Scientist: The target is a bacterial RelE-family toxin: MAIRSFLHPGLERFARTGDTSGIVAQHAPKLNQLLAQLSFSGGSSLHLKQVPGFHSVKLKFQTELYAVKVNASWRLIFRIENGEICDLDYVQYH
The starting nanobody, numbered sequentially along its chain, is: EVQLVESGGGLVQTGDSLRLSCAASGSSSRIYLMAWFRQAPGKQRELVARVTAGGSTKYADFAKVRFTISRDTAKQTVYLQMSSLRPEDTAVYYCAVSTIDDAYWGQGTQVTVSS

Structure prediction before any mutation:
Amino acid sequence: MAIRSFLHPGLERFARTGDTSGIVAQHAPKLNQLLAQLSFSGGSSLHLKQVPGFHSVKLKFQTELYAVKVNASWRLIFRIENGEICDLDYVQYH
Amino acid sequence: EVQLVESGGGLVQTGDSLRLSCAASGSSSRIYLMAWFRQAPGKQRELVARVTAGGSTKYADFAKVRFTISRDTAKQTVYLQMSSLRPEDTAVYYCAVSTIDDAYWGQGTQVTVSS
């Protein structure tokens, strides 16, 4: 499967069961869309470039993280390893 | 603001083992990457090893056999177990961590390996 691991238990529970208690409930339709897109694309840059707000997260000594936009202040953050999305996290930017 | 406290460096002899530790505190966001770098006099700082929040590791070629990186997520601490130390491992070893917003560096701990 294209999403191998989650760092965010609430997002993982939502992805697995639809339970919204661990996420912002209003994000559920967008998160469903993004999860489907990430599951379809895996680590493929061709498909990931079509996801709104896809970009690398700048790290001073290494650039390994990627992001896609949930909305103006929220992101999904992940790594790509062996064509799979790993360590998928759900965070708010300030 | 992330604060890093490194420990475990020192003077050892060729063939000895040494364990470096680096504890991170003060972070309000997840630490996605913890790493060890080293810098010998007159040389560029180089990656030794790094470990991700999910536990995936990567090593420089010189470190693959002799060094092991690990992290304790509950303590937000990264370790570098160094074995079979050689004089060429002599360097200042730096802990580094990355959050979503920024990267942070420790002050460095000296490791000196005598022949």
Where does it sit?

Colleague: On a sheet bearing the target's Leu65, Ile77, Arg79, Glu81, Asp89 and Val91, and on loops carrying Leu7 and Leu59 through Gln62. Every structure and outcome here is a computed estimate, with nothing measured. Each mutant is compared with the incumbent, the best design so far.

Scientist: What does R30N do in CDR1?

Colleague: It comes out far behind in the prediction. The binder's Arg30 forms a salt bridge with target Asp89 and hydrogen-bonds to the backbone of Leu7. The mutant has no reliable pose, plausibly because asparagine is too short and lacks the charge.

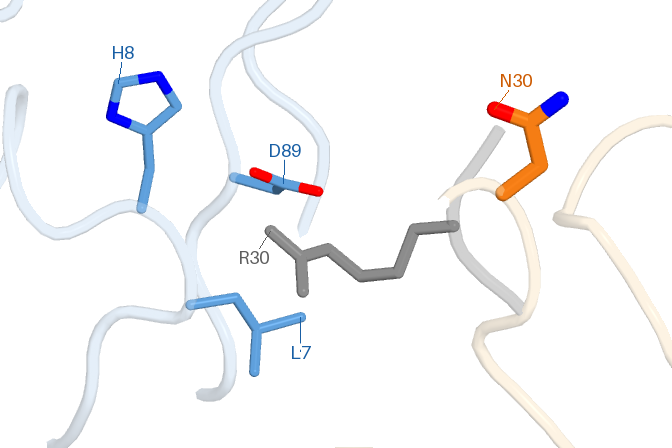
R30N overlaid on the earlier pose near Leu7 and Asp89, with the old side chain gray, the new orange and target residues blue. These views use one predicted model apiece and draw its polar contacts as dashes; the text counts only contacts that most of the models share.

Scientist: And R30N+D102E?

Colleague: It also scores far below the start and cannot be placed confidently. The binder's Asp102, in CDR3, only grazes target Lys60, and lengthening it does not make up for losing Arg30.

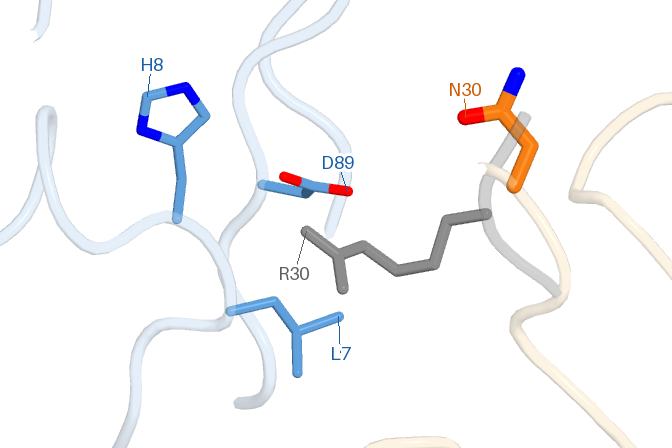
R30N overlaid on the earlier pose beside Leu7, His8 and Asp89.

Scientist: What about R50L in CDR2?

Colleague: Predicted binding is greatly reduced. The binder's Arg50 lies near target Arg79, so removing its charge might seem helpful, yet the pose becomes uncertain. The contacts don't explain this.

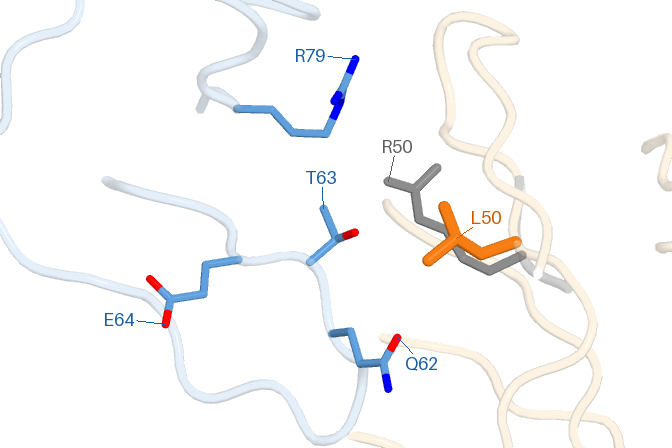
R50L near Gln62, Thr63, Glu64 and Arg79.

Scientist: How does A35G+R50G+T52M fare?

Colleague: Predicted binding is essentially unchanged, so the start stays. The binder's Met52 keeps threonine's contact with target Arg79 and adds Thr63. Gly35 and Gly50 only brush target Phe61, which gains one packing partner and loses others. Arg50 therefore seems dispensable, at least with these accompanying swaps.

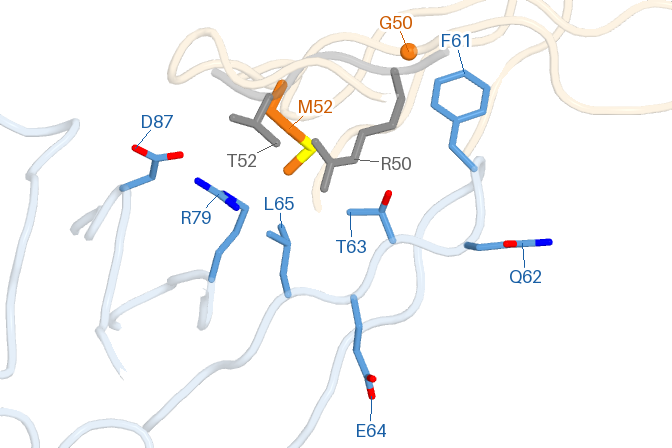
T52M and R50G near Phe61, Thr63 and Arg79.

Scientist: S28K+T57A+I100L?

Colleague: It scores about level and is not adopted. Binder positions 28 and 57 make no lasting contact before or after. In CDR3, Ile100 rests on target Val57, Ile77 and Tyr93, whereas leucine keeps only Ile77, at no evident overall cost.

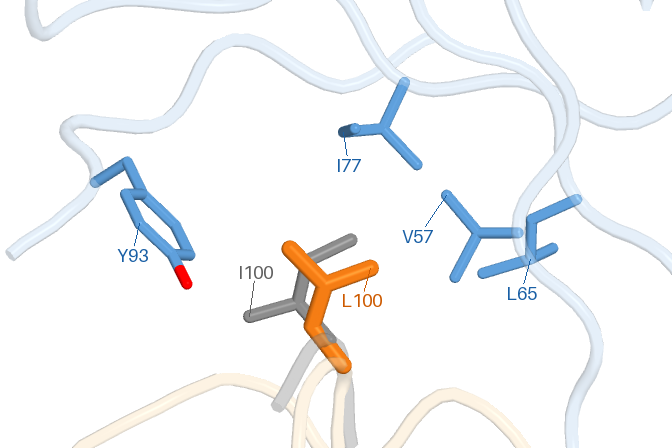
I100L beside Val57, Leu65, Ile77 and Tyr93.

Scientist: What happens with A53L in CDR2?

Colleague: It is predicted to weaken binding sharply, leaving no trustworthy pose. The binder's Ala53 sits against target Leu7, probably with too little room for a larger side chain.

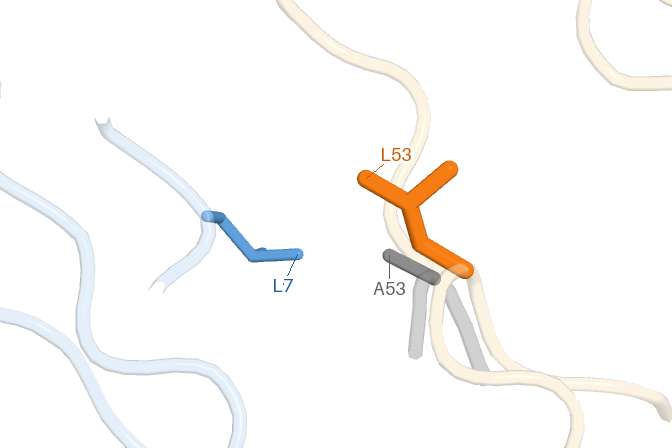
A53L beside Leu7.

Scientist: And I31L+I100L+A103G?

Colleague: That falls far behind in the prediction, without a clear placement. The binder's Ile31 has no stable target contact, Ile100 lies on the patch around Ile77, and Ala103 meets Lys60 and Phe61. Leu100 was tolerated earlier, which suggests the other swaps or the combination are responsible.

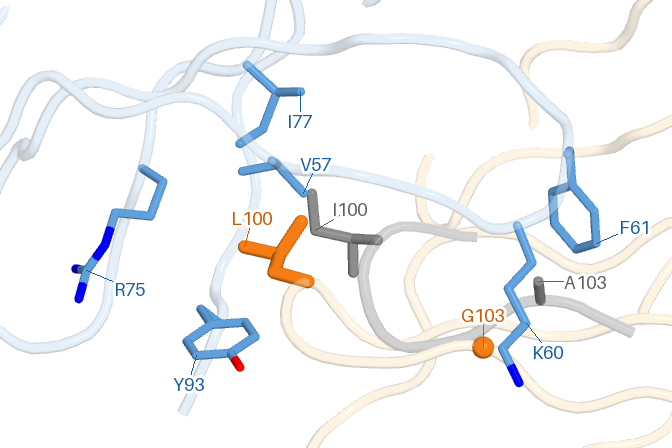
I100L and A103G near Lys60, Phe61, Ile77 and Tyr93.

Scientist: How about G54S+S98F+I100F?

Colleague: It scores far below the incumbent, and its position is unresolved. The binder's Gly54 skims target Leu7 and Asp87, while Ser98 nestles against Leu59 and Phe61. Two new rings may overcrowd CDR3, though no swap is isolated.

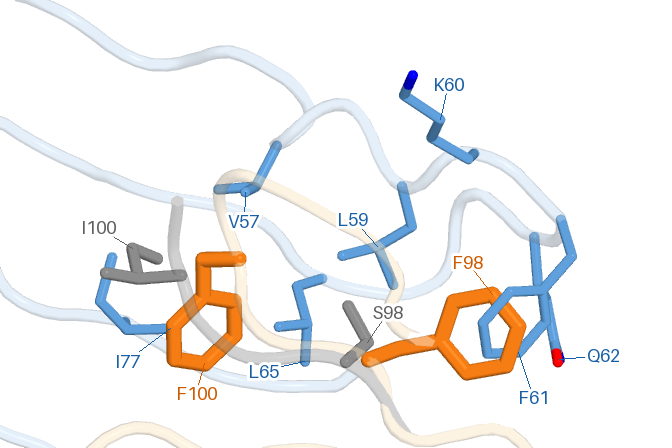
I100F and S98F overlaid on the earlier pose near Leu59, Phe61 and Ile77.

Scientist: R30K+Y32F+S56V?

Colleague: Predicted binding drops steeply, with no dependable pose. The binder's Tyr32 hydrogen-bonds to target Asp89 and Ser56 to Glu81, and both hydroxyls disappear. Lysine keeps Arg30's charge but not its hydrogen-bonding geometry. Any of these could contribute.

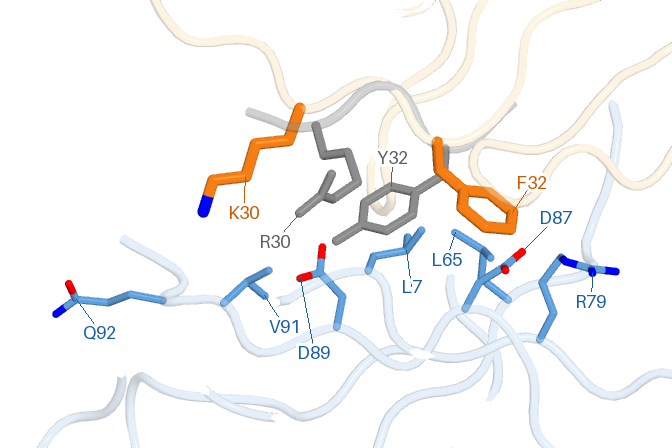
Y32F and R30K overlaid on the earlier pose near Leu7, Leu65 and Asp89.

Scientist: What does A103G do alone?

Colleague: It comes out ahead in the prediction and becomes the incumbent. Without the methyl group, this CDR3 residue only brushes target Lys60 and Phe61, and the binder's Ser98 also eases off Phe61. Lost contacts don't explain a gain, but glycine may let the loop settle more comfortably.

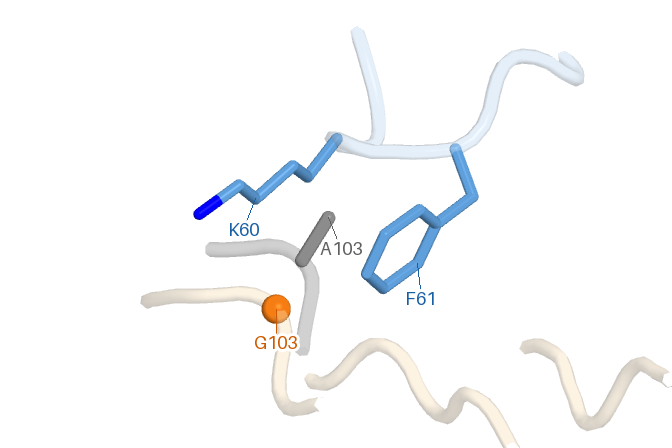
A103G beside Lys60 and Phe61.

Scientist: From there, R30L+S56D+G103L?

Colleague: It scores far lower and finds no convincing pose. Leucine cannot make Arg30's salt bridge, the binder's Asp56 would put negative charge near target Glu81, and Leu103 adds bulk where trimming helped. All are plausible liabilities.

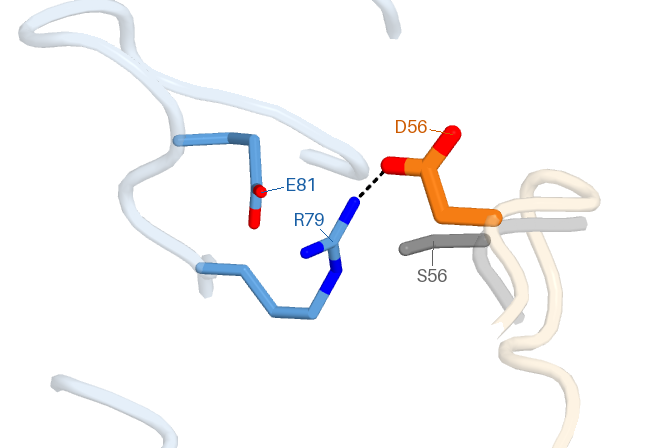
S56D near Arg79 and Glu81.

Scientist: And Y32N+G54R+A96I?

Colleague: Predicted binding is much reduced, and the placement is uncertain. The binder loses Tyr32's ring, which lies against target Leu7, Leu65 and Ile77. Larger residues also replace Gly54 near Asp87 and Ala96 against Phe61, so lost packing or crowding could be responsible.

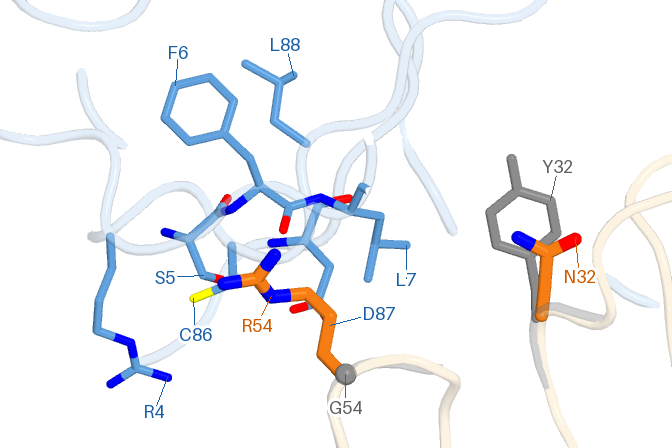
Y32N and G54R overlaid on the earlier pose near Ser5, Leu7 and Asp87.

Scientist: What about G54N in CDR2?

Colleague: It comes out behind in the prediction. Where glycine hardly touched the target, asparagine hydrogen-bonds to Arg79 and presses on Asp87. Those additions don't account for the decline, so perhaps this turn favors glycine's backbone freedom.

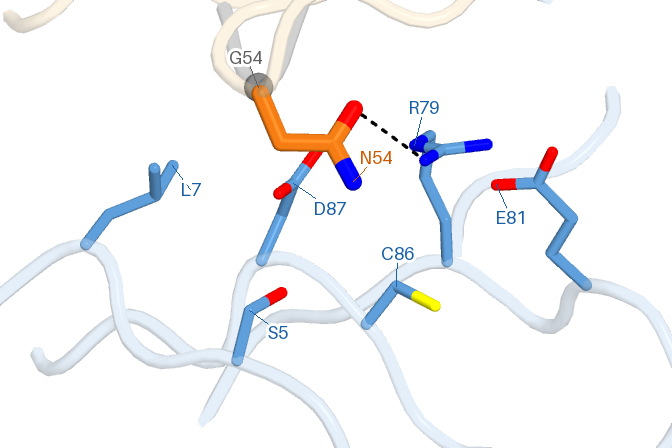
G54N near Leu7, Arg79 and Asp87.

Scientist: Y32F+Y104F?

Colleague: The pair is predicted to weaken binding greatly, and no firm pose emerges. Each swap removes a hydroxyl. The binder's Tyr32 uses its own to bond to target Asp89, while Tyr104 scarcely meets Phe61, making position 32 the likelier cause.

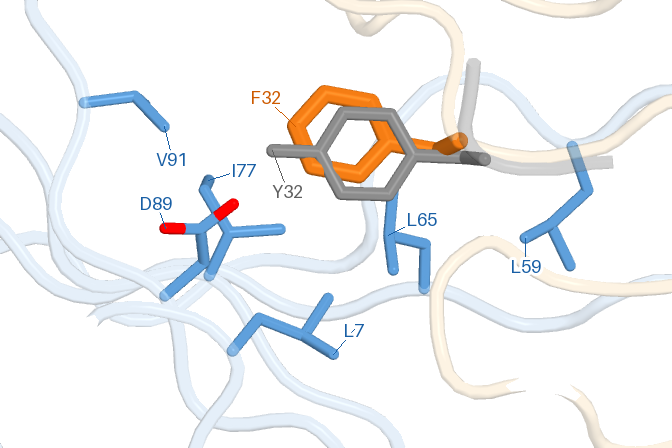
Y32F near Leu7, Leu65, Ile77 and Asp89.

Scientist: How does S56N+V97T+D102N do?

Colleague: It scores far below the incumbent. The binder's Ser56 only grazes the target by now, whereas Asn56 lies against Arg79 and hydrogen-bonds to Glu81. Thr97 brushes Phe61 as valine did, and Asn102 loses a faint contact with Lys60. The contacts offer little explanation for so large a drop.

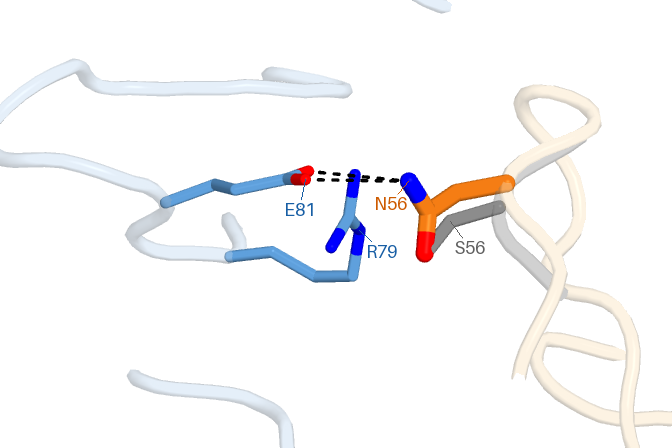
S56N beside Arg79 and Glu81.

Scientist: And S29R+S98T?

Colleague: Predicted binding is improved, and both swaps are kept. In CDR1, Ser29 had no steady partner, but the longer arginine reaches the backbone of target Gln92 with a hydrogen bond. In CDR3, Thr98 rests on target Thr63, where serine only skimmed the neighboring loop. Either swap could supply the gain.

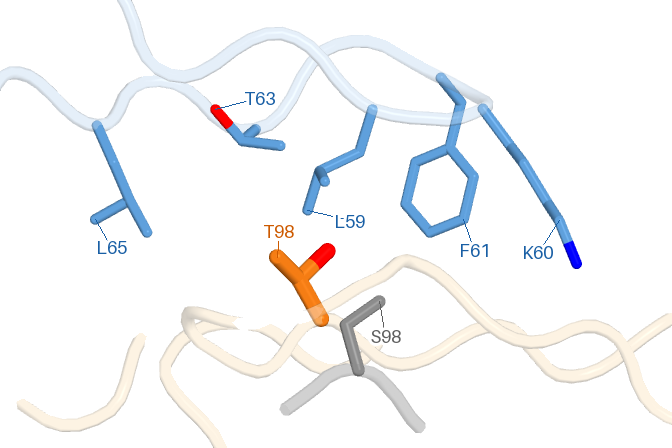
S98T near Leu59, Phe61 and Thr63.

Scientist: What about R29S+G103A?

Colleague: It lands far behind in the prediction. Restoring these starting residues removes the bond to target Gln92 and returns a methyl group to Phe61, while the binder's Thr98 leaves Thr63. Extra packing on Phe61 does not compensate, so Arg29, Gly103 or both appear valuable.

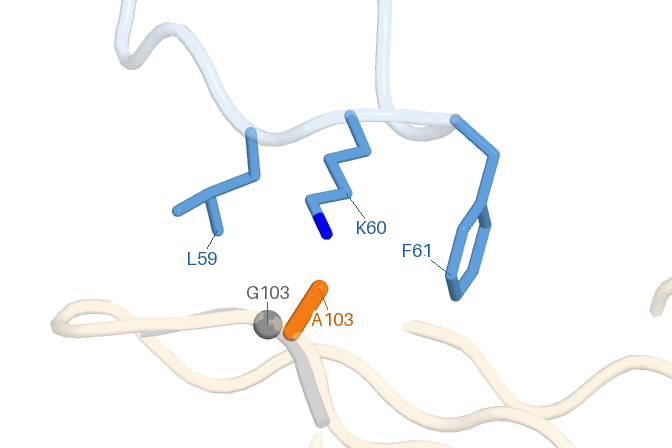
G103A beside Leu59, Lys60 and Phe61.

Scientist: T57A+T98D+I100L?

Colleague: It scores above the incumbent and replaces it. The binder's Asp98 trades threonine's contact with target Thr63 for packing on Leu59, Lys60 and Phe61, and hydrogen-bonds to the backbone of Lys60, Phe61 and Gln62. A carboxylate suits a loop presenting several backbone NH groups. Leu100 keeps Ile77 and exchanges Val57 and Tyr93 for Val91, while Ala57 stays clear of the target. T57A and I100L appeared in an earlier neutral mutant, so Asp98 is the likeliest contributor, though it is never tested alone.

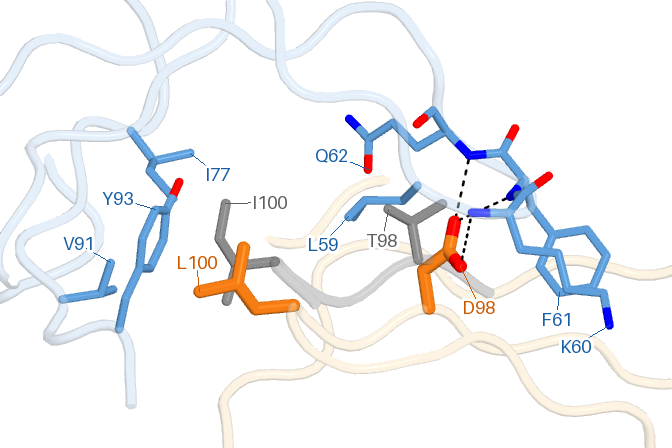
T98D and I100L near Lys60, Phe61, Gln62, Ile77 and Val91.

Scientist: Which design is best overall?

Colleague: That one, which carries S29R+T57A+S98D+I100L+A103G. It scores far above the start, with a confidently predicted interface: EVQLVESGGGLVQTGDSLRLSCAASGSSRRIYLMAWFRQAPGKQRELVARVTAGGSAKYADFAKVRFTISRDTAKQTVYLQMSSLRPEDTAVYYCAVDTLDDGYWGQGTQVTVSS

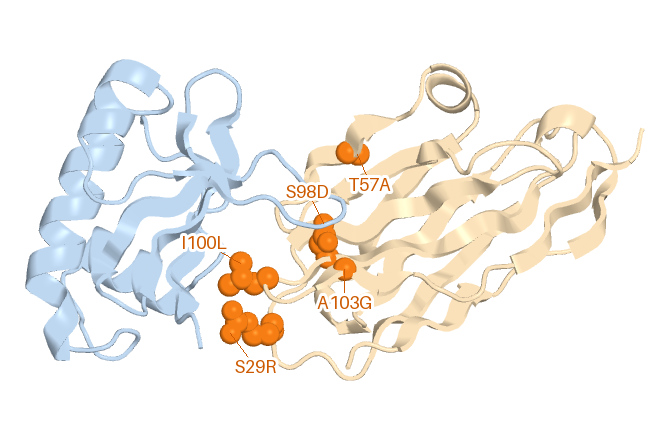
The final complex, with the target pale blue, the binder pale orange and side chains differing from the start as orange spheres.

Scientist: So what does this target want from a binder?

Colleague: The predictions favor Arg30 and Tyr32 gripping target Asp89, with Arg29 reaching the backbone of Gln92. In CDR3 they favor aspartate at 98 against the backbone of target Lys60 through Gln62, an aliphatic residue at 100 on Ile77, and glycine at 103. The binder's Phe37, Ala96 and Trp105 surround target Phe61, and small residues, Ala53 and Gly54, suit the surface near Leu7.

The predictions disfavor replacing Arg30, enlarging 53 or 54, and leucine at 50. Less certainly, since those swaps come in groups, they disfavor removing Tyr32's hydroxyl and adding aromatic bulk at 98 and 100. An extra hydrogen bond does not by itself ensure better predicted binding.